# A nanobody against the helical face of YunG

A phenylalanine near the C-terminus of YunG, a protein from Bacillales, was the landmark of this site, with the nanobody's framework and binding loops (CDRs) gathered around its ring. All structures and outcomes here were computed, and none was measured in an assay.

Target sequence: MDHVQRKQIYEALIKSWSIETSSKWIIENPAKGQCGVTALVVQDIYGGELKKTKVRAAWHFYNFIEGQRIDFTEAQFNGKLNYMDMESNREEAFADTNERQYSILKKKITKEFKLSFDS

Starting nanobody: EVQLVESGGRLVRTGGSLRLSCAASGSLSSDSVMGWFRQAPGKEREVVALIAVAGRLIWHADFVKGRFTISRDNAKNTVYLQMNSLKPEDTAVYYCAARDLSVARNYWGQGTQVTVSS

A model of the two together, with the target as the first chain:
């Protein structure tokens, strides 16, 4: 995934993240609490693998796409992460979110794709 | 250059079934989203269904939910639209489309006519 792709998806995620996609959302940190739901939706679009690392006492979820680490929610943290790149799966990422939050983010991102087909 | 070629559109009776195919040629990125759109005469083009090429995203418009199913055959680089329980309102030109997310570019097929008679 090149820099242009990453920026375009990140802008769509920023527009889509809300209190409806994570109870921890705040305007100053829109990625807060969004890692599980975001990793699931990113995998829906791009495929690839789910990975995890430990941040304090909790798991942080993200993606590996074509051998590249893709973490759109890293900005929620104040410092650099120590990425362990441990294998994960959708069941573990879903435990970090719920069906309603996932459904809402998926719907919002799909709407962005529908709009992008307008010529 | 990416080319999308639709096939399978024809005249069918109300309640009938039809499968549309869209073959992609050229260098379409694996991080693309493909879909089916339709346009009836005098109406705006509308999205019917979307599918991710490499991911698992599948989406269907509410007006076709339960009747139409989008699918993909990765080996053939082909996207399908299975259309069941067809209604006269489904009469339209059906277009295959792709958005290559890597270059933010859209591609459109020529369209295939579906006509549903009573």
């Amino acid at each position: 995934m090149d820099h242009v792709q990453r920026k375009q998806i990140y802008e769509a995620l920023i527009k889509s993240w809300s209190i409806e996609t994570s109870s921890k959302w705040i305007i100053e940190n829109p990625a807060k609490g969004q890692c599980g739901v975001t990793a699931l939706v990113v995998q829906d679009i791009y495929g690839g693998e789910l990975k995890k690392t430990k941040v304090r006492a909790a798991w942080h979820f993200y993606n590996f796409i074509e051998g590249q680490r893709i973490d759109f929610t890293e900005a929620q943290f104040n410092g650099k992460l120590n990425y362990m790149d441990m294998e994960s799966n959708r069941e573990e990422a879903f435990a970090d979110t719920n069906e309603r939050q996932y459904s809402i983010l998926k719907k919002k991102i799909t709407k962005e794709f529908k709009l992008s087909f307008d010529s | 250059e990416v080319q999308l070629v639709e096939s399978g559109g024809r005249l069918v009776r109300t309640g009938g079934s039809l499968r549309l195919s869209c073959a992609a040629s050229g260098s379409l990125s694996s991080d693309s989203v493909m879909g089916w759109f339709r346009q009836a005469p005098g109406k705006e083009r509308e999205v019917v269904a979307l599918i991710a090429v490499a991911g698992r995203l599948i989406w269907h418009a509410d007006f076709v939910k339960g009747r139409f199913t989008i699918s993909r055959d990765n080996a053939k680089n082909t996207v399908y639209l299975q259309m069941n329980s067809l209604k006269p309102e489904d009469t339209a030109v059906y277009y295959c489309a792709a958005r290559d997310l890597s270059v933010a570019r859209n591609y459109w097929g020529q369209g295939t006519q579906v006509t549903v008679s009573s």

Numbering runs sequentially along each chain, without an antibody scheme, and residues are the binder's unless assigned to the target. That ring, target Phe117, initially met Phe37, Leu50, Ala97, Arg99, Asn106 and Trp108, while CDR2 lay along target Asp44 and Ile45. Each mutant was made from the best design so far, called the reference, and compared with it.

## CDR2 and its neighbouring loops

The binder bearing leucine in place of Ala52, tyrosine in place of Trp59, glutamine in place of Arg99 and proline in place of Leu101 was predicted to stick far worse than the starting reference. The original residues had touched target Ile45, Thr110, Phe117 and Phe113, respectively. The mutant could not be placed reliably, and no single change could be blamed.

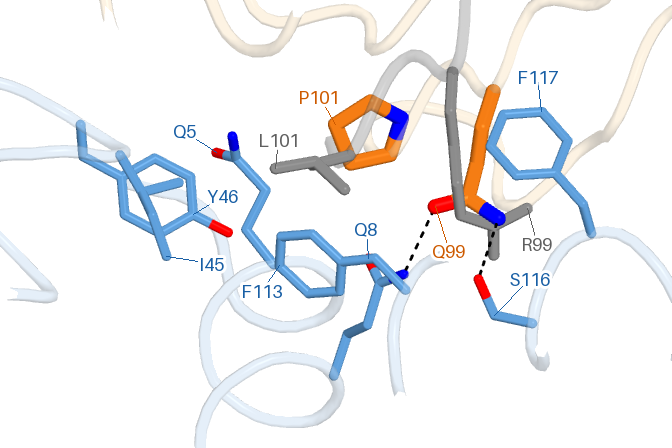
Glutamine in place of Arg99 and proline in place of Leu101 near target Phe113 and Phe117, with old side chains gray, new ones orange and target residues blue. Throughout, dashed lines are the polar contacts of just the one model drawn; the text goes by what most predictions agree on, which may be fewer bonds.

With methionine in place of Ile58, computed affinity improved, and this mutant became the reference. Isoleucine had only grazed target Lys106 and methionine made no lasting contact, so the contacts did not explain the gain.

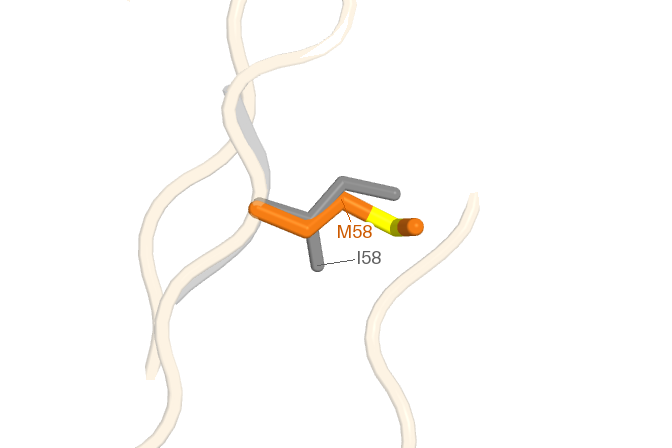
Methionine in place of Ile58, with no target residue close enough to draw.

Once the binder carried phenylalanine in place of Asp31, proline in place of Val53, serine in place of Ala54 and histidine in place of Arg99, binding was expected to increase greatly. All four were carried forward. Phe31 traded a hydrogen bond to target Gln5 for broader packing and removed a negative charge near target Glu66. Pro53 made new contacts with target Ile45 and Tyr46, and Ser54 hydrogen-bonded to the backbone of target Asp44 and Ile45. His99 stayed against target Ser116 and Phe117 without arginine's hydrogen bonds. This mutant alone could not assign the credit.

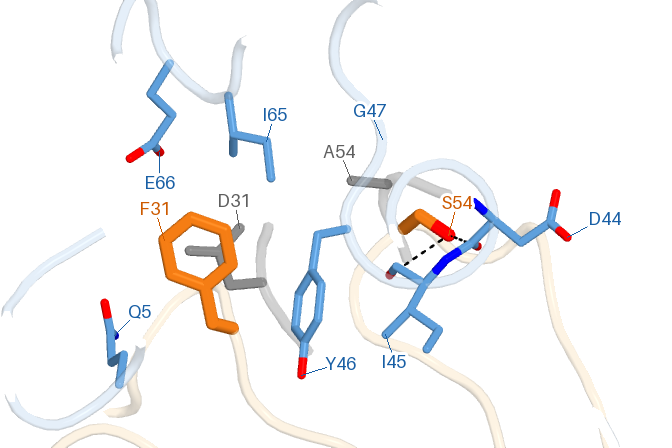
Phenylalanine in place of Asp31 and serine in place of Ala54, with target Gln5, Asp44, Ile45, Tyr46 and Glu66.

The binder bearing arginine in place of Leu57 was predicted to hold the target far less well. Leucine had rested against target Asp44 and Ile45; arginine left the latter and hydrogen-bonded to target Thr110 and the backbone of target Lys106. Those bonds may not have repaid the cost of partly burying a charge beside a lysine.

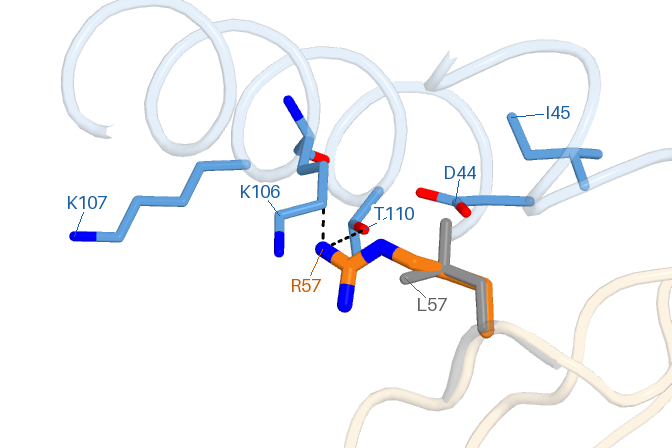
Arginine in place of Leu57, among target Asp44, Ile45, Lys106 and Thr110.

## CDR1 and the target's N-terminal end

With aspartate in place of Phe31, affinity improved in silico, giving a new reference. The restored aspartate gave up contacts with target Met1, Ile65 and Glu66 but regained its hydrogen bond to target Gln5, while His99 gained one to target Gln8. A polar partner apparently suited this spot better than a ring, suggesting that the earlier gain came from among the other three changes.

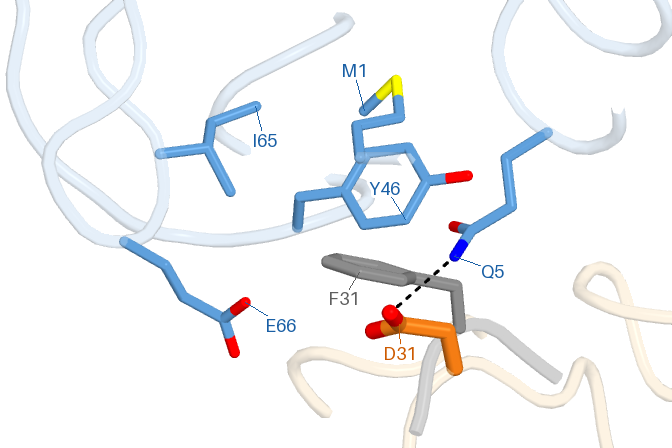
Aspartate in place of Phe31, near target Gln5, Tyr46 and Glu66.

Once phenylalanine stood in place of Val33, binding was expected to stay level, so valine was kept. The ring still touched target Phe113 and also reached target Ile45, but Leu57 lost contact with target Thr110, perhaps offsetting any benefit.

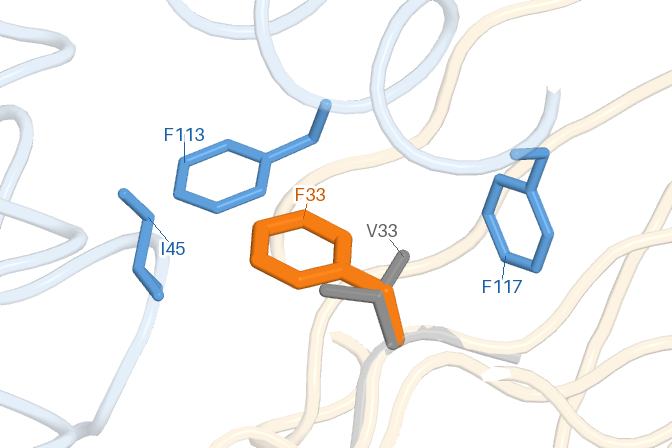
Phenylalanine in place of Val33, beside target Ile45, Phe113 and Phe117.

The mutant bearing isoleucine in place of Ser102 was predicted to stick worse than the reference. Isoleucine lay against target Asp2 and Gln5, but probably could not make up for serine's hydrogen bond to that glutamine.

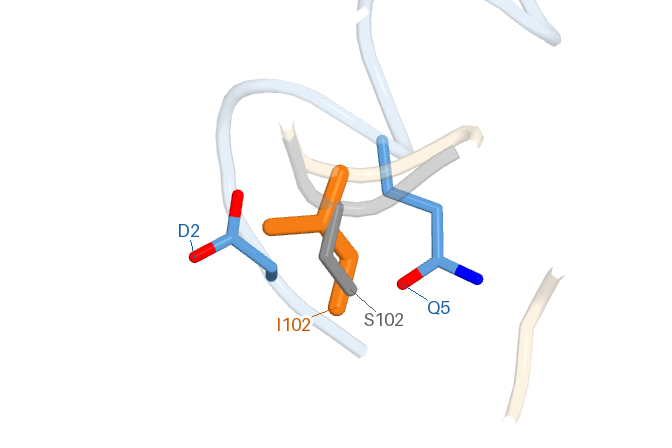
Isoleucine in place of Ser102, beside target Asp2 and Gln5.

## The loops across the target's helices

With arginine in place of Ala52, lysine in place of Leu57, leucine in place of Ala98 and valine in place of His99, modelled affinity declined steeply. No trustworthy complex emerged. Arginine may have been too large where alanine had met target Ile45, but that change was not tested alone.

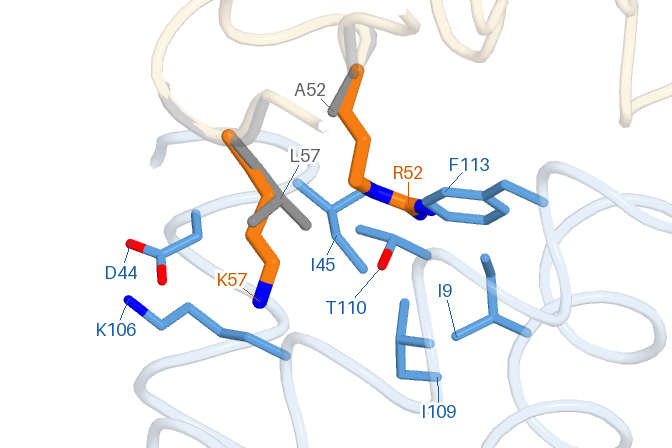
Lysine in place of Leu57 and arginine in place of Ala52, overlaid on the reference pose near target Asp44, Ile45 and Thr110.

Given histidine in place of Arg56, isoleucine in place of Leu57, alanine in place of Ser102 and arginine in place of Ala104, binding was expected to decrease sharply. His56 and Ile57 still touched target Asp44, but Ile57 lacked leucine's contacts with target Lys106 and Thr110, and Ala102 lacked the hydrogen bond to target Gln5. A new salt bridge from Arg104 to target Glu11 did not rescue the combination.

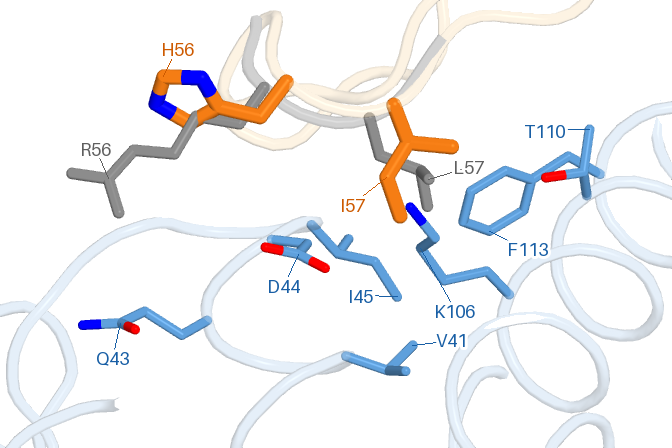
Isoleucine in place of Leu57 and histidine in place of Arg56, near target Asp44, Lys106 and Thr110.

The binder bearing leucine in place of Val33, histidine in place of Leu57, glutamine in place of His99 and tyrosine in place of Ser102 was predicted to stick far worse. The replaced residues had supplied both packing and hydrogen bonds, but the mutant's position was too uncertain to show what was lost.

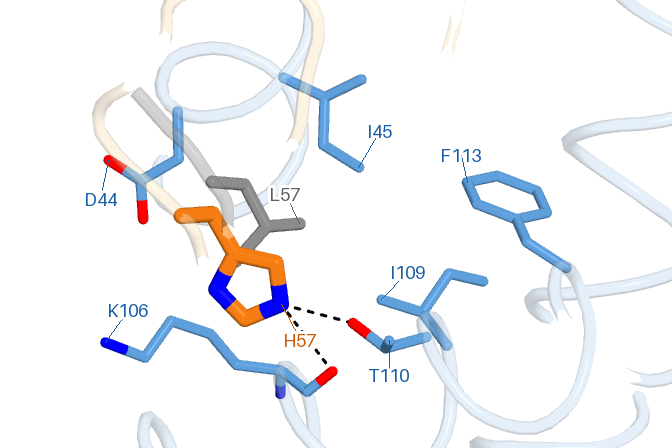
Histidine in place of Leu57, with target Asp44, Lys106 and Thr110.

With alanine in place of Ser54, computed affinity was on par with the reference, and serine stayed. The hydroxyl's hydrogen bonds disappeared, while the backbone bond to target Ile45 and the contact with target Tyr46 survived. The hydroxyl therefore seemed dispensable.

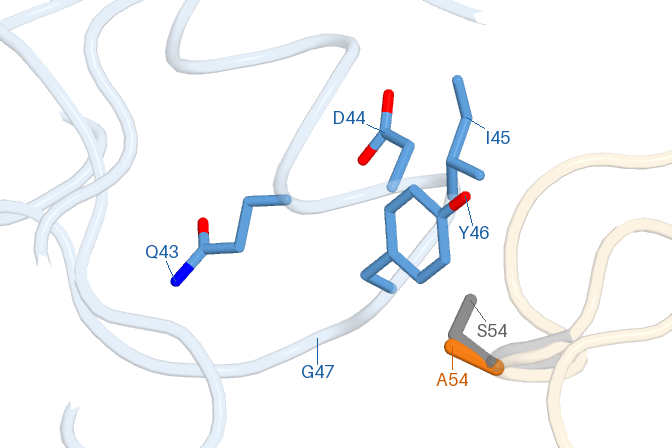
Alanine in place of Ser54, along target Asp44, Ile45 and Tyr46.

## Around target Phe113 and Phe117

Once isoleucine stood in place of Val33, binding was expected to remain about the same, and the reference was retained. Isoleucine touched target Phe117 as well as target Phe113, again suggesting that this position tolerated extra bulk without rewarding it.

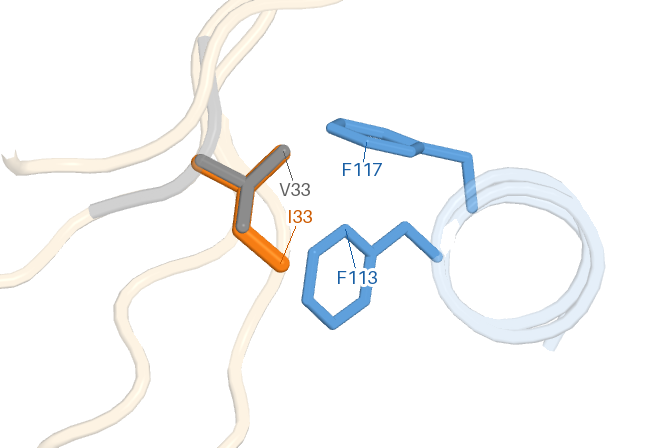
Isoleucine in place of Val33, beside target Phe113 and Phe117.

The binder bearing tryptophan in place of Leu50 was predicted to bind far more weakly. Tryptophan still met both target phenylalanines but exchanged target Lys114 for Thr110, and the hydrogen bonds from His99 and Ser102 vanished. The large ring may have pushed the binder out of alignment.

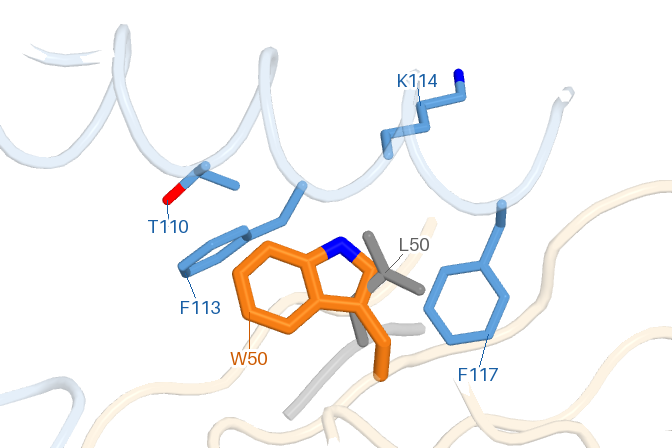
Tryptophan in place of Leu50, among target Thr110, Phe113, Lys114 and Phe117.

With tyrosine in place of Asp31, aspartate in place of Leu50, isoleucine in place of Ala98 and serine in place of Asn106, affinity in silico fell far below the reference. No dependable binding arrangement was found. A carboxylate facing the target's phenylalanines was a plausible liability, though any of the changes could have contributed.

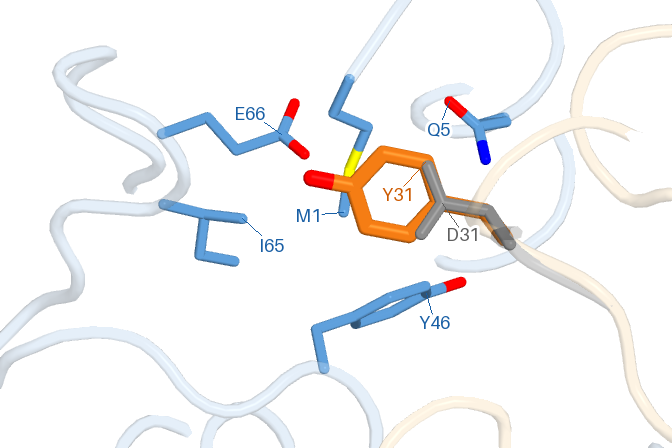
Tyrosine in place of Asp31, near target Gln5, Tyr46 and Glu66.

Once the binder carried glycine in place of Ser54, arginine in place of His99, phenylalanine in place of Leu101 and serine in place of Asn106, binding was expected to decrease. Gly54 kept the backbone bond to target Ile45, and Phe101 reached target Ile9 and Phe113. However, positions 99 and 101 stopped hydrogen-bonding to target Gln8, and Ser106 only brushed target Ser116 and Phe117. Together, these losses may have outweighed the new packing.

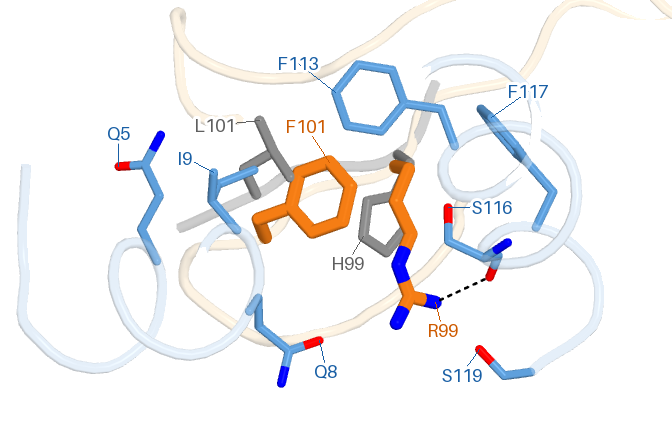
Phenylalanine in place of Leu101 and arginine in place of His99, with target Gln8, Phe113, Ser116 and Phe117.

## Between target Asp44 and Thr110

The mutant bearing valine in place of Leu57 was predicted to stick far worse than the reference. Valine touched target Asp44, Ile45 and Lys106 but no longer target Thr110, and CDR3 lost its hydrogen bonds to target Gln8. Since valine is also nonpolar, leucine's length and shape probably mattered along with its lack of charge.

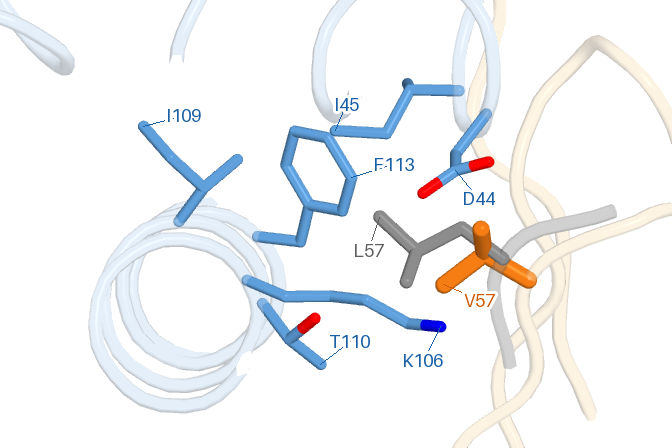
Valine in place of Leu57, among target Asp44, Ile45, Lys106 and Thr110.

## The whole interface

The best design carried proline in place of Val53, serine in place of Ala54, methionine in place of Ile58 and histidine in place of Arg99. It was predicted to bind far better than the start, through a confidently modelled interface.

Final nanobody: EVQLVESGGRLVRTGGSLRLSCAASGSLSSDSVMGWFRQAPGKEREVVALIAPSGRLMWHADFVKGRFTISRDNAKNTVYLQMNSLKPEDTAVYYCAAHDLSVARNYWGQGTQVTVSS

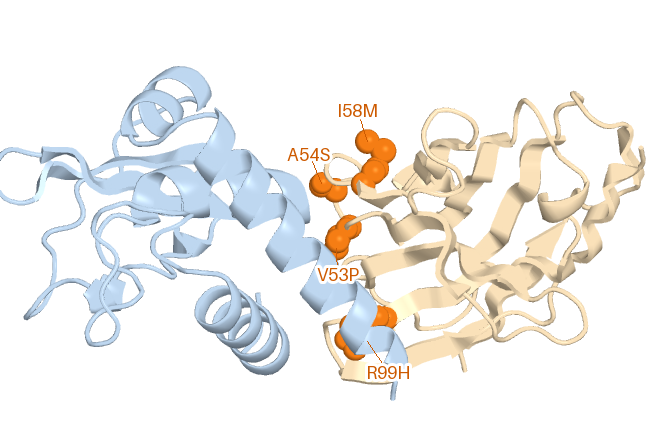
The final complex, with the target pale blue, the binder pale orange and side chains that differ from the start as orange spheres.

The predictions favored a largely nonpolar cradle for target Phe113 and Phe117, built from Val33, Phe37, Leu50, Ala97 and Trp108 and edged by His99 and Asn106. In CDR2 they favored leucine at 57 and methionine at 58, with Ala52, Pro53 and the backbone of residue 54 against target Ile45, and Trp59 against target Thr110 and Lys114. Target Gln5 was best served by small hydrogen-bonding partners, Asp31 and Ser102. Pro53 and His99 belonged to the preferred combination, although neither was tested alone.

The predictions tolerated larger nonpolar residues at 33 and alanine at 54. They argued against tryptophan at 50, arginine or valine at 57, and hydrophobic replacements for the partners of target Gln5, even where those changes added contacts.